Study problems: antibody substitutions against a RelE/ParE family toxin

The target is a bacterial type II toxin-antitoxin system toxin of the RelE/ParE family.
Target sequence: MPYEIILAPEAVEDLRGLRADVRQKVREAIETFLKYEPTKVSKSRIKRLRGMSRPQYRLRVDEIRVFYDVTDETVEILAIVPKLEAETWLAQEGEPDEGSSPSGNSERSI
Starting antibody, heavy chain (HC) and light chain (LC), each numbered sequentially: VH: EVQLVESGGGLVQPGGSLRLSCAASGFNFDYNYMNWVRQAPGKGLEWVGFIGIKIYSDTTEYSTSVKGRFTISRDNSKNTLYLQMNSLRAEDTAVYYCARDDQLIDTIFWGQGTLVTVSS VL: DIQMTQSPSSLSASVGDRVTITCRASSSVGPRHWYQQKPGKAPKLLIYDTSNLESGVPSRFSGSGSGTDYTLTISSLQPEDFATYYCQQDVSGRFTFGQGTKLEIK

The predicted pose of the binder on its target:
């Protein structure tokens, strides 16, 4: 069964804000790579974002980055951003894994 | 085979209320934004509003011509979209279409419509 | 709010003619689509996002445009193309439709 593709409200606006030719390429890439095998990591297309609980993955489409999460039978597209804005977006909107806290020492002593 | 079947249209007096239903099949209703669009006799198409999906709190938006009088809701357990119309006016006379908006693939699917006539 | 203005509002043409319908948006923000509506029927998507032909739509239909000006072209009109045609813009989920162009076949 193919995964259900859901676009978060931000991602809908991101997609609609692209030039028409770029938007069509992004649509086609999502269909090609995320509908059946969204977790199949590759050298250039799909990357698992280490240390991140949200987004879990990134799909590359030329100069565009598609950030998404995968659950059961669903792919949630969180953002569609230019490569040049991707690090900023991750810094502002990304949620690190619970166990990846930089301090680690905020826990009580045992 | 996607299908959208509207029902609940009929004759109603000005100031009255009516609830339209749209039965959906052939796709995953829970994950699709749904719209109402209307067409007055002999006139063009007018967007009424949309409802989003449960994961994003079923957010709704309305055209200014109906805001405050119409309410869109959905029941995912019944694959049904609703339009509650209150304080009806003569200018609300139209065929009302249910429409699925595919925000990724740009496939828009329309129902066959249901006629609402607001007349005294 | 975005307004969509179609030209002409009605048109009479013969089978085999090339027909062009234009649509002007008040601002250039988001995808533009074309629909065909026959009497007593729901609208049918023909062209999505300016120039992409919907599956099952004959290749005699094409769309083009940039900025605020968009066109629908039928390269060789057929008897079944008698209908009303609407342009539409989708911005943030909000649909705005042109007033329609009624195409009559002579």
């Amino acid at each position: 069964m193919p995964y259900e593709i859901i676009l978060a409200p931000e991602a809908v606006e991101d997609l609609r804000g692209l030039r028409a030719d770029v938007r069509q390429k992004v649509r086609e890439a999502i269909e090609t790579f995320l509908k059946y095998e969204p977790t199949k990591v590759s050298k250039s297309r799909i990357k698992r974002l280490r240390g991140m609980s949200r987004p879990q993955y990134r799909l590359r489409v030329d100069e565009i980055r598609v950030f998404y999460d995968v659950t059961d039978e669903t792919v949630e597209i969180l953002a569609i951003v230019p490569k040049l804005e991707a690090e900023t977006w991750l810094a502002q909107e990304g949620e690190p894994d619970e166990g990846s806290s930089p301090s680690g020492n905020s826990e009580r002593s045992i | 085979e996607v299908q959208l079947v509207e029902s609940g249209g009929g004759l109603v007096q000005p100031g009255g209320s009516l609830r339209l239903s749209c039965a959906a099949s052939g796709f995953n209703f829970d994950y699709n934004y749904m719209n109402w669009v209307r067409q007055a006799p002999g006139k063009g198409l007018e967007w009424v509003g949309f409802i989003g999906i449960k994961i994003y709190s079923d957010t709704t938006e309305y055209s200014t011509s109906v805001k405050g009088r119409f309410t869109i809701s959905r029941d995912n357990s019944k694959n049904t979209l609703y339009l509650q119309m209150n304080s009806l006016r003569a200018e609300d006379t139209a065929v009302y279409y249910c429409a699925r908006d595919d925000q990724l693939i740009d496939t828009i699917f329309w129902g066959q419509g249901t006629l609402v006539t607001v007349s005294s | 709010d975005i307004q969509m203005t179609q030209s002409p509002s009605s048109l009479s043409a013969s089978v085999g003619d090339r027909v062009t319908i234009t649509c002007r948006a008040s601002s250039s923000v988001g995808p533009r689509h074309w629909y065909q509506q026959k009497p007593g029927k729901a609208p049918k998507l023909l062209i999505y996002d300016t120039s992409n032909l919907e599956s099952g739509v004959p290749s005699r239909f094409s769309g083009s445009g940039s900025g605020t000006d968009y066109t629908l072209t039928i390269s060789s009109l057929q008897p079944e193309d008698f209908a009303t045609y609407y342009c539409q813009q989708d911005v943030s989920g909000r649909f705005t439709f042109g007033q329609g162009t009624k195409l009559e076949i002579k």
All structures here are computed models, and every stated effect on binding rests on a calculated interface score, not on an experiment.

1. Problem: The working design, meaning the best so far, is the starting antibody. Three HC substitutions are made together: Y31->R in CDR-H1, I53->V in CDR-H2 and L104->F in CDR-H3. Y31 packs against the target's E4 and I6, and I53 only grazes I6. L104 packs on I5, L7, R27 and I30, and its backbone hydrogen-bonds to R27. Would the triple mutant bind the target less well than the working design?
Solution: Yes, much less well, by prediction. The model finds no trustworthy placement for the new side chains, so there are no new contacts to read. The larger F104 may crowd a site that suits leucine, but the three effects cannot be separated. The starting antibody stays the working design.

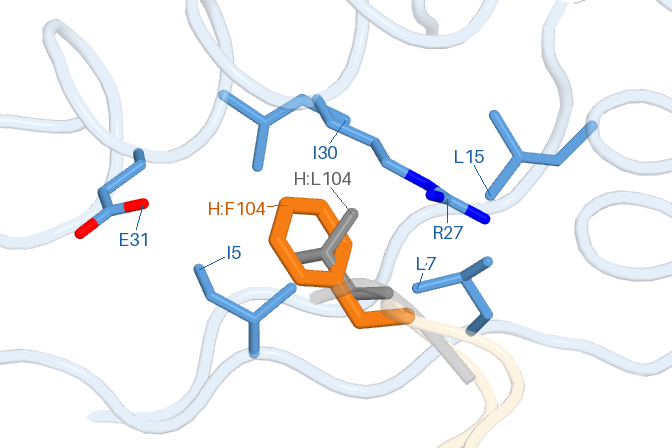
Close-up of HC L104->F, with the old side chain gray, the new one orange and the target's residues, including L7, R27 and I30, blue. The close-ups each come from a single predicted structure, whose polar contacts are dashed; a bond that most other predictions lack is treated as absent in the text.

2. Problem: HC I105->Y in CDR-H3 is combined with LC G30->Y in CDR-L1. I105 lightly touches the target's E31, and G30 lightly touches R16. Does this pair reduce the binder's affinity for the target?
Solution: No, predicted affinity increases clearly. Y105 now packs on R27 and E31, with a backbone hydrogen bond to R27, while LC Y30 packs on R16. HC Y56 loses its packing on L7. A likely reason is that tyrosine's broad ring covers more of the target than either smaller residue, though the pair shares the credit. This mutant becomes the working design.

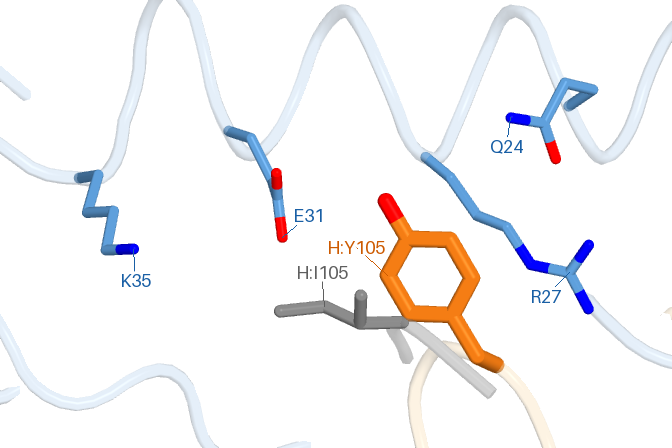
Close-up of HC I105->Y beside the target's R27 and E31.

3. Problem: Three CDR-H3 substitutions come together: HC D101->R, L104->R and D106->S. D101 just reaches the target's R16, and D106 forms a salt bridge with it. L104 packs on R27, I30 and E31 and keeps its backbone hydrogen bond to R27. Does the triple mutant still hold onto the target as well as before?
Solution: No, it is predicted to hold on far less well, and the model cannot place the new residues with confidence. Adding two positive charges and removing two negative ones probably suits a target surface rich in arginine poorly. Which substitution does most harm is unknown. The working design is unchanged.

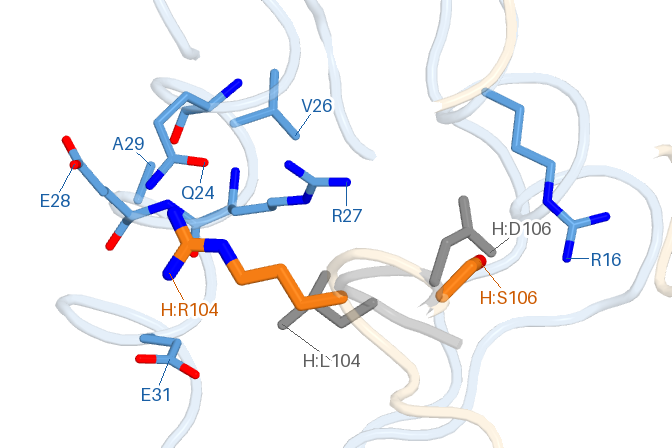
Close-up of HC L104->R and D106->S, laid onto the earlier design's pose, near the target's R16 and R27.

4. Problem: HC Y33->W in CDR-H1, HC L104->R in CDR-H3 and LC D49->Y in CDR-L2 are tried as a set. Y33 only brushes the target's P9. L104 has the packing and backbone hydrogen bond described in problem 3. LC D49 forms salt bridges with R23 and R27. Would this set hurt how the binder sticks to the target?
Solution: Yes, it is predicted to hurt badly, and again no reliable pose emerges. The set gives up the negative charge facing R23 and R27 and puts a positive one near R27, so repulsion is a plausible cause. The share of each substitution stays open, and the working design is kept.

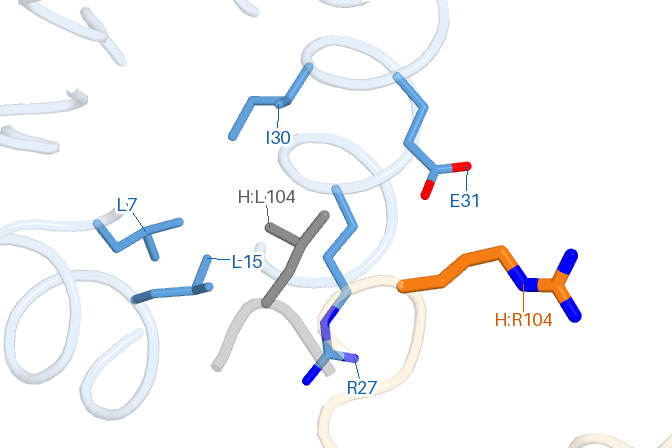
Close-up of HC L104->R, laid onto the earlier design's pose, near the target's L7, R27, I30 and E31.

5. Problem: HC Y31->R, Y56->R and Q103->D change one residue in each heavy-chain CDR. Y31 packs on the target's E4, I6 and T74. Y56 packs on I6, A8 and P9 and hydrogen-bonds to E76. Q103 packs on V12. Would this mutant bind the target less well than the working design?
Solution: Yes, far less well, according to the prediction. The new side chains have no dependable position in the model. One reasonable inference is that charged groups are poor substitutes beside nonpolar residues such as I6, P9 and V12. The trial cannot say which position matters most, and the working design stands.

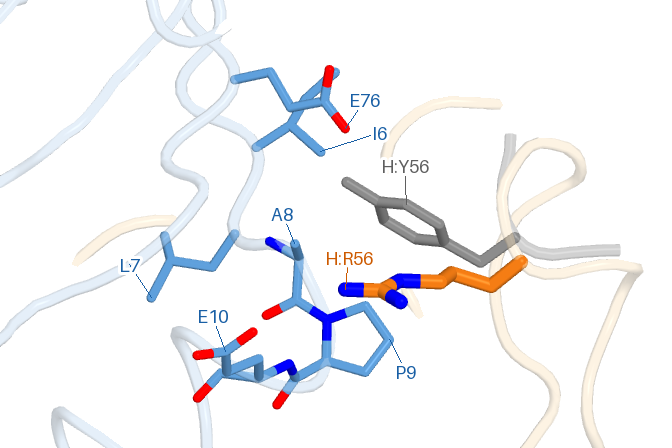
Close-up of HC Y56->R, laid onto the earlier design's pose, near the target's I6, A8, P9 and E76.

6. Problem: HC N28->S in CDR-H1 is paired with LC D49->W in CDR-L2. N28 packs on the target's E4, and D49 holds its salt bridges with R23 and R27. Does the pair reduce the binder's affinity for the target?
Solution: Yes, predicted affinity drops sharply, with neither new residue confidently placed. Tryptophan has no negative charge to offer the two arginines, which probably contributes, although N28->S has not been tested alone. The working design does not change.

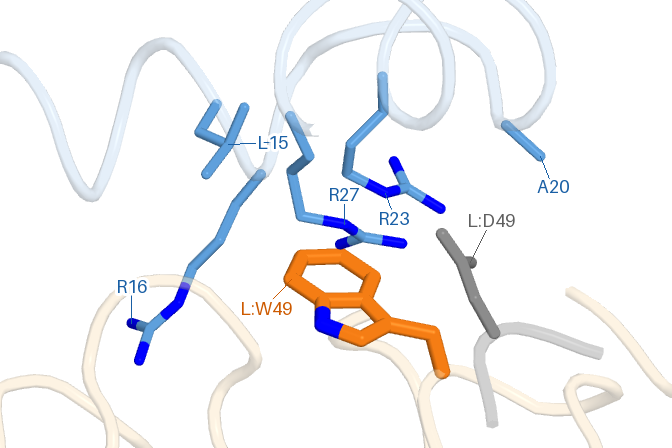
Close-up of LC D49->W near the target's R23 and R27.

7. Problem: HC N28->T in CDR-H1 joins LC V29->K in CDR-L1 and LC D90->S in CDR-L3. N28 packs on the target's E4. V29 makes slight contact with R16, G17, L18 and R23, and D90 forms a salt bridge with R16. Does the triple mutant still hold onto the target as well as before?
Solution: Yes, and better, by prediction. T28 keeps the packing on E4 and adds a hydrogen bond to it, K29 packs on G17, and S90 merely skims R16. HC Y105 also gains a hydrogen bond to E31. Losing the D90 salt bridge seems affordable, perhaps because HC D106 also pairs with R16. The gain belongs to the set, which becomes the working design.

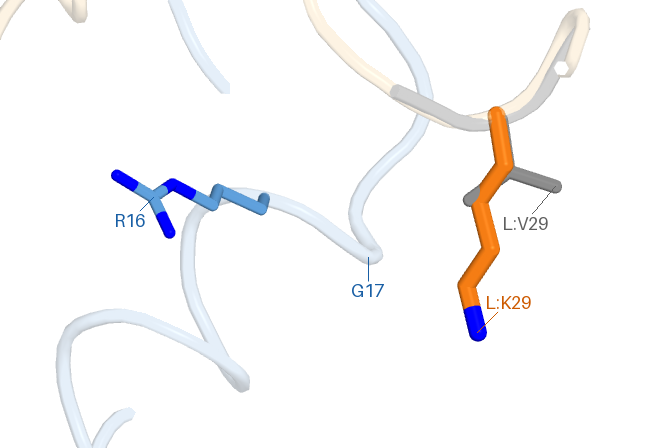
Close-up of LC V29->K near the target's R16 and G17.

8. Problem: One residue changes, LC Y30->W in CDR-L1. Y30 packs on the target's R16. Would this substitution hurt how the binder sticks to the target?
Solution: No, the model expects little or no real effect. W30 still packs on R16 and adds a hydrogen bond to E13. Both residues offer a broad aromatic face to the arginine, which may be why they score alike; the extra bond brings no visible benefit. The working design keeps Y30.

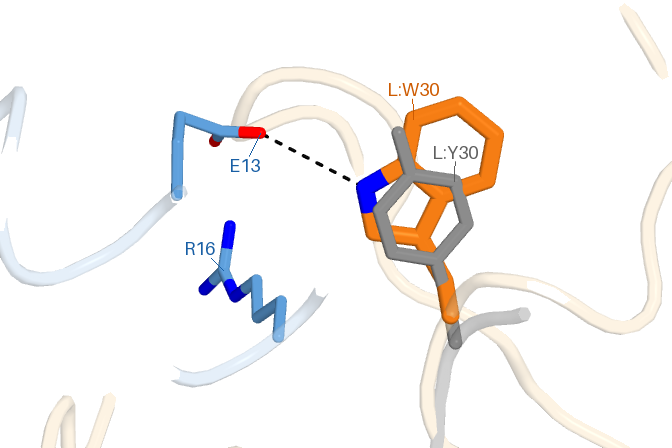
Close-up of LC Y30->W beside the target's E13 and R16.

9. Problem: HC Y105->T in CDR-H3 is combined with LC D49->G in CDR-L2. Y105 packs on the target's R27 and E31, hydrogen-bonds to E31 and makes a backbone hydrogen bond to R27. D49 has salt bridges with R23 and R27. Would the double mutant bind the target less well than the working design?
Solution: Yes, far less well, as predicted. T105 has only a faint contact with R27, and G49 only a faint one with R23. The pair removes both a large ring and a negative charge, which likely leaves the arginines poorly engaged. The two losses cannot be weighed separately. The working design remains.

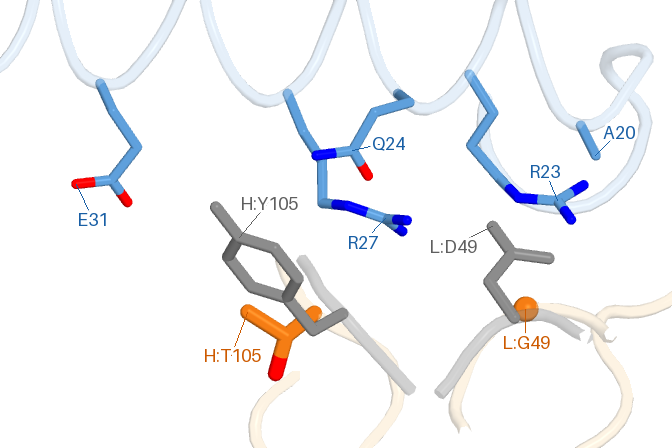
Close-up of HC Y105->T and LC D49->G near the target's R23, R27 and E31.

10. Problem: HC L104->Y is made alone in CDR-H3. L104 packs on the target's R27 and I30, with a backbone hydrogen bond to R27. Does it reduce the binder's affinity for the target?
Solution: Yes, predicted affinity decreases plainly. Y104 actually touches more, packing on L7, L15, R27 and I30 and hydrogen-bonding to E31. Around it, though, HC Q103 leaves V12 for L7 and the backbones of I5 and L7, HC Y105 loses its bond to E31, and LC D49 loses its salt bridge with R27. The bulkier side chain probably displaces its neighbors. The working design retains L104.

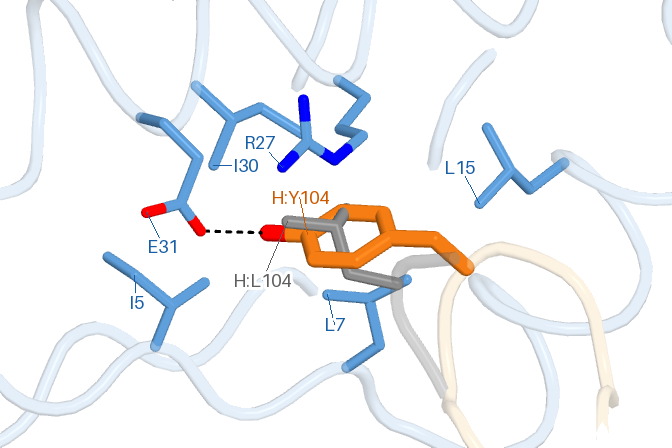
Close-up of HC L104->Y near the target's L7, L15, R27, I30 and E31.

11. Problem: HC Y31->F in CDR-H1 removes a single hydroxyl group. Y31 packs on the target's E4, I6 and T74. Does the mutant still hold onto the target as well as before?
Solution: Yes, just as well, by prediction. F31 packs on the same three residues, so the ring appears to do the work and the hydroxyl little. The working design stays with Y31.

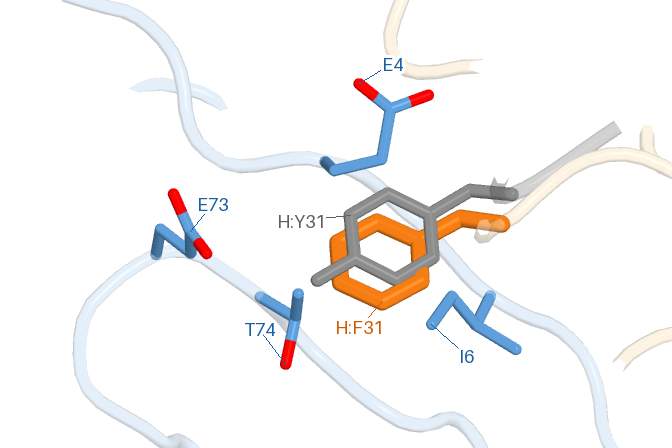
Close-up of HC Y31->F near the target's E4, I6 and T74.

12. Problem: HC T28->N in CDR-H1 is joined by HC Y105->I in CDR-H3. T28 packs on and hydrogen-bonds to the target's E4. Y105 packs on R27 and E31, with a hydrogen bond to E31 and a backbone one to R27. Would the pair hurt how this binder sticks to the target?
Solution: Yes, it is predicted to hurt, by a plain margin. N28 still packs on E4 but without the hydrogen bond, and I105 hardly meets R27. Isoleucine lacks both the ring and the polar group of tyrosine, a likely part of the loss, though T28->N may share it. The working design carries on.

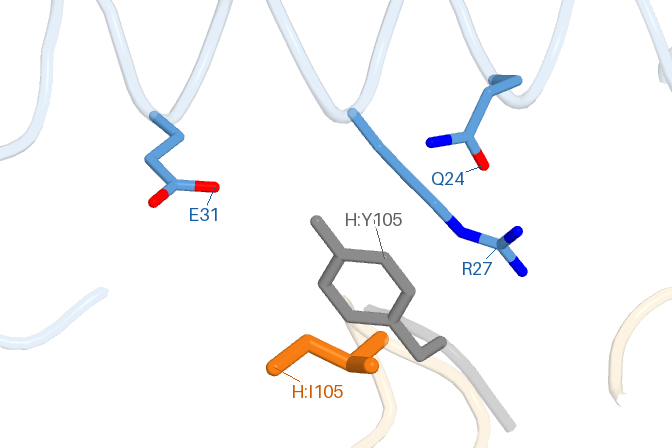
Close-up of HC Y105->I near the target's R27 and E31.

13. Problem: HC L104->Q and D106->L are made together in CDR-H3. L104 packs on the target's R27 and I30 and has its backbone hydrogen bond to R27. D106 packs on R16 and forms a salt bridge with it. Would the double mutant bind the target less well than the working design?
Solution: Yes, far less well in the prediction. Q104 keeps only the backbone bond, L106 packs on R16 without a salt bridge, and HC Y105 loses its hydrogen bond to E31. The pair seems to put polarity where grease is useful and grease where charge is useful. Their separate costs are unknown, and the working design holds.

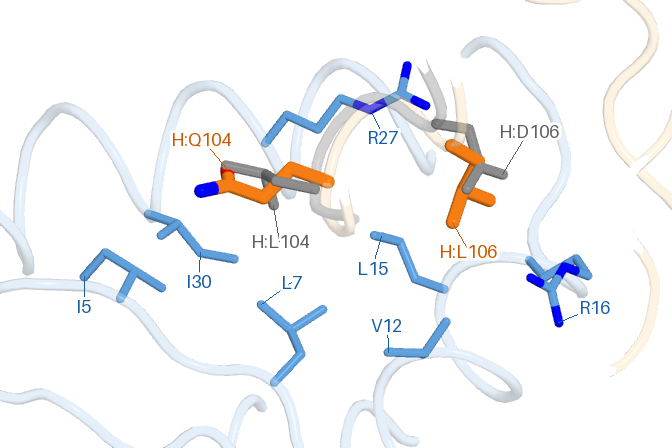
Close-up of HC L104->Q and D106->L near the target's R16, R27 and I30.

14. Problem: HC D106->N in CDR-H3 comes with LC Y30->K in CDR-L1 and LC S90->N in CDR-L3. D106 packs on and salt-bridges the target's R16, Y30 packs on R16, and S90 barely reaches it. Does this trio reduce the binder's affinity for the target?
Solution: No, predicted affinity seems steady. N106 has just a slight contact with R16, K30 has slight ones with E13 and R16, and LC P31 stops packing on R23. N90, however, packs on R16 and hydrogen-bonds to it, which may offset the losses. With no gain, the working design is not replaced.

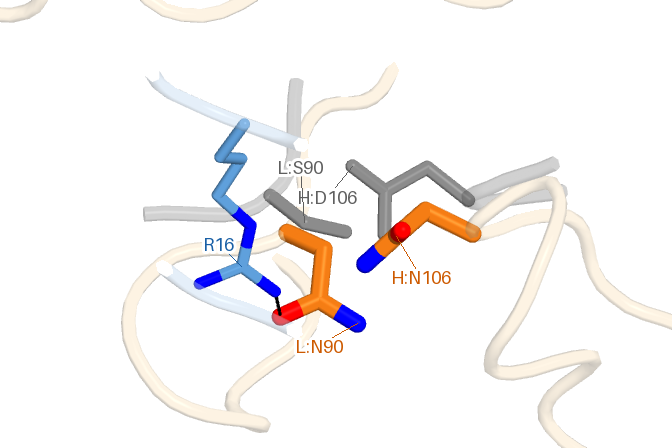
Close-up of HC D106->N and LC S90->N around the target's R16.

15. Problem: LC P31->K is made alone in CDR-L1. P31 packs on the target's R16 and R23. Does the mutant still hold onto the target as well as before?
Solution: No, it is predicted to hold on far less well. K31 packs on the same two arginines, but its positive charge now lies close to those of R23 and R27. Repulsion between like charges is the likely cause. The working design keeps P31.

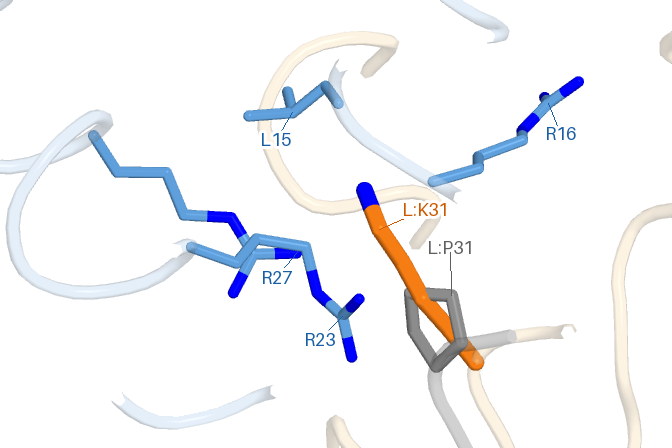
Close-up of LC P31->K near the target's R16, R23 and R27.

16. Problem: HC Y56->W is made alone in CDR-H2. Y56 packs on the target's I6, A8 and P9 and hydrogen-bonds to E76. Would it hurt how this binder sticks to the target?
Solution: Yes, the prediction is plainly worse. W56 packs on L7, A8 and P9 and its side chain hydrogen-bonds to the backbone of L7, but contact with I6 and E76 is gone, and HC T28 no longer packs on E4. The larger ring seems unable to keep tyrosine's mix of contacts. Y56 remains in the working design.

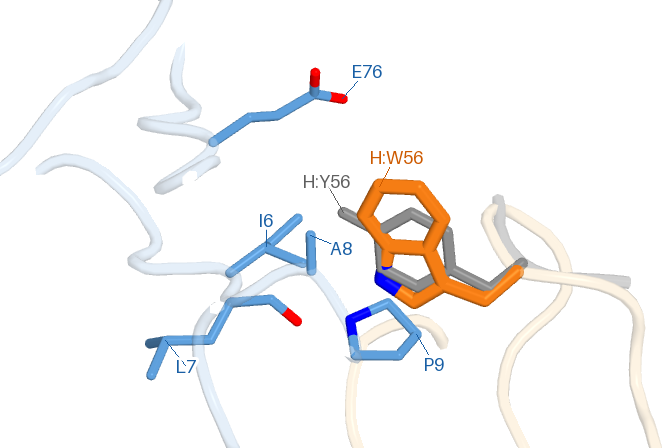
Close-up of HC Y56->W near the target's I6, L7, A8, P9 and E76.

17. Problem: LC S92->K is made alone in CDR-L3. S92 has only marginal contact with the target's E13 and R16. Would this mutant bind the target less well than the working design?
Solution: No, it is predicted to bind better, by a clear margin. Yet K92 also makes only marginal contact with E13 and R16, and HC Y105 loses its hydrogen bond to E31. Attraction between the lysine and E13 could help, but the listed contacts do not really explain the gain. This mutant becomes the working design.

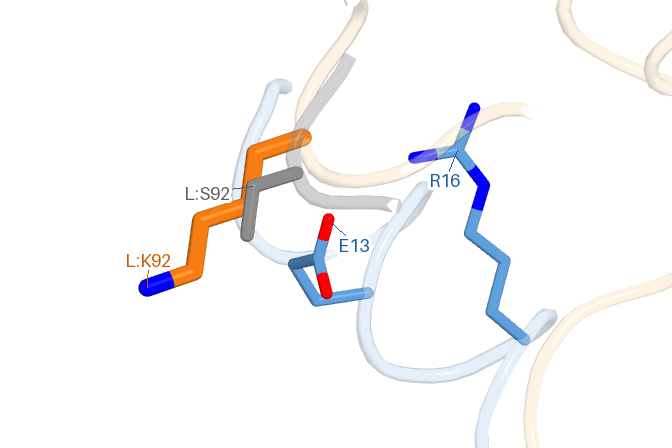
Close-up of LC S92->K near the target's E13 and R16.

The mutant from problem 17 is the overall best, predicted to bind far better than the starting antibody. It carries HC N28->T and I105->Y, and LC V29->K, G30->Y, D90->S and S92->K.
Final design, heavy and light chains: VH: EVQLVESGGGLVQPGGSLRLSCAASGFTFDYNYMNWVRQAPGKGLEWVGFIGIKIYSDTTEYSTSVKGRFTISRDNSKNTLYLQMNSLRAEDTAVYYCARDDQLYDTIFWGQGTLVTVSS VL: DIQMTQSPSSLSASVGDRVTITCRASSSKYPRHWYQQKPGKAPKLLIYDTSNLESGVPSRFSGSGSGTDYTLTISSLQPEDFATYYCQQSVKGRFTFGQGTKLEIK

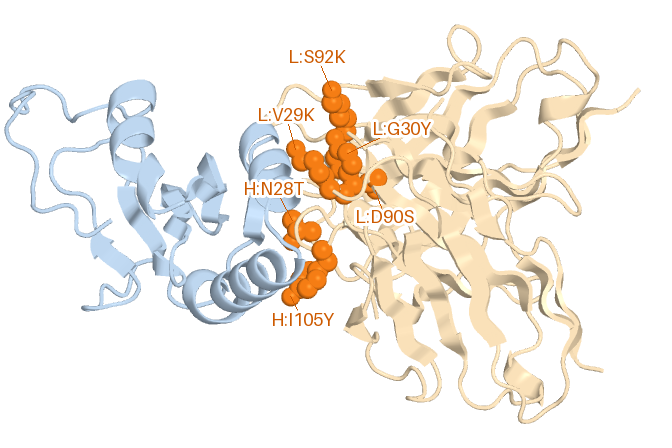
The whole final complex, with the target pale blue, the binder pale orange and the side chains that differ from the start as orange spheres.

What does this target want from a binder? The predictions favor negative charge facing its arginines. LC D49 pairs with R23 and R27, and every set that replaces it scores far worse, though it is never changed alone. LC P31->K, tested alone, warns against positive charge there. Around R16 the demand is looser: LC D90 can go, and HC D106->N is tolerated in one set, while serine and leucine at 106 appear only in sets that fail.

In CDR-H3, the predictions favor leucine at HC 104, against R27 and I30. Tyrosine alone is worse there, and phenylalanine, arginine and glutamine fall in losing sets. HC 105 favors tyrosine over R27 and E31, with threonine and isoleucine weaker in combination.

On the E4, I6 and P9 side, HC 31 needs an aromatic ring but not its hydroxyl, and HC 56 favors tyrosine over tryptophan. Arginine at either is best avoided, though it was only tried in sets. Threonine at HC 28 looks suitable beside E4, again without a test on its own. At LC 30, tyrosine and tryptophan serve equally well against R16. Lysine at LC 92 is favored for reasons the contacts leave open.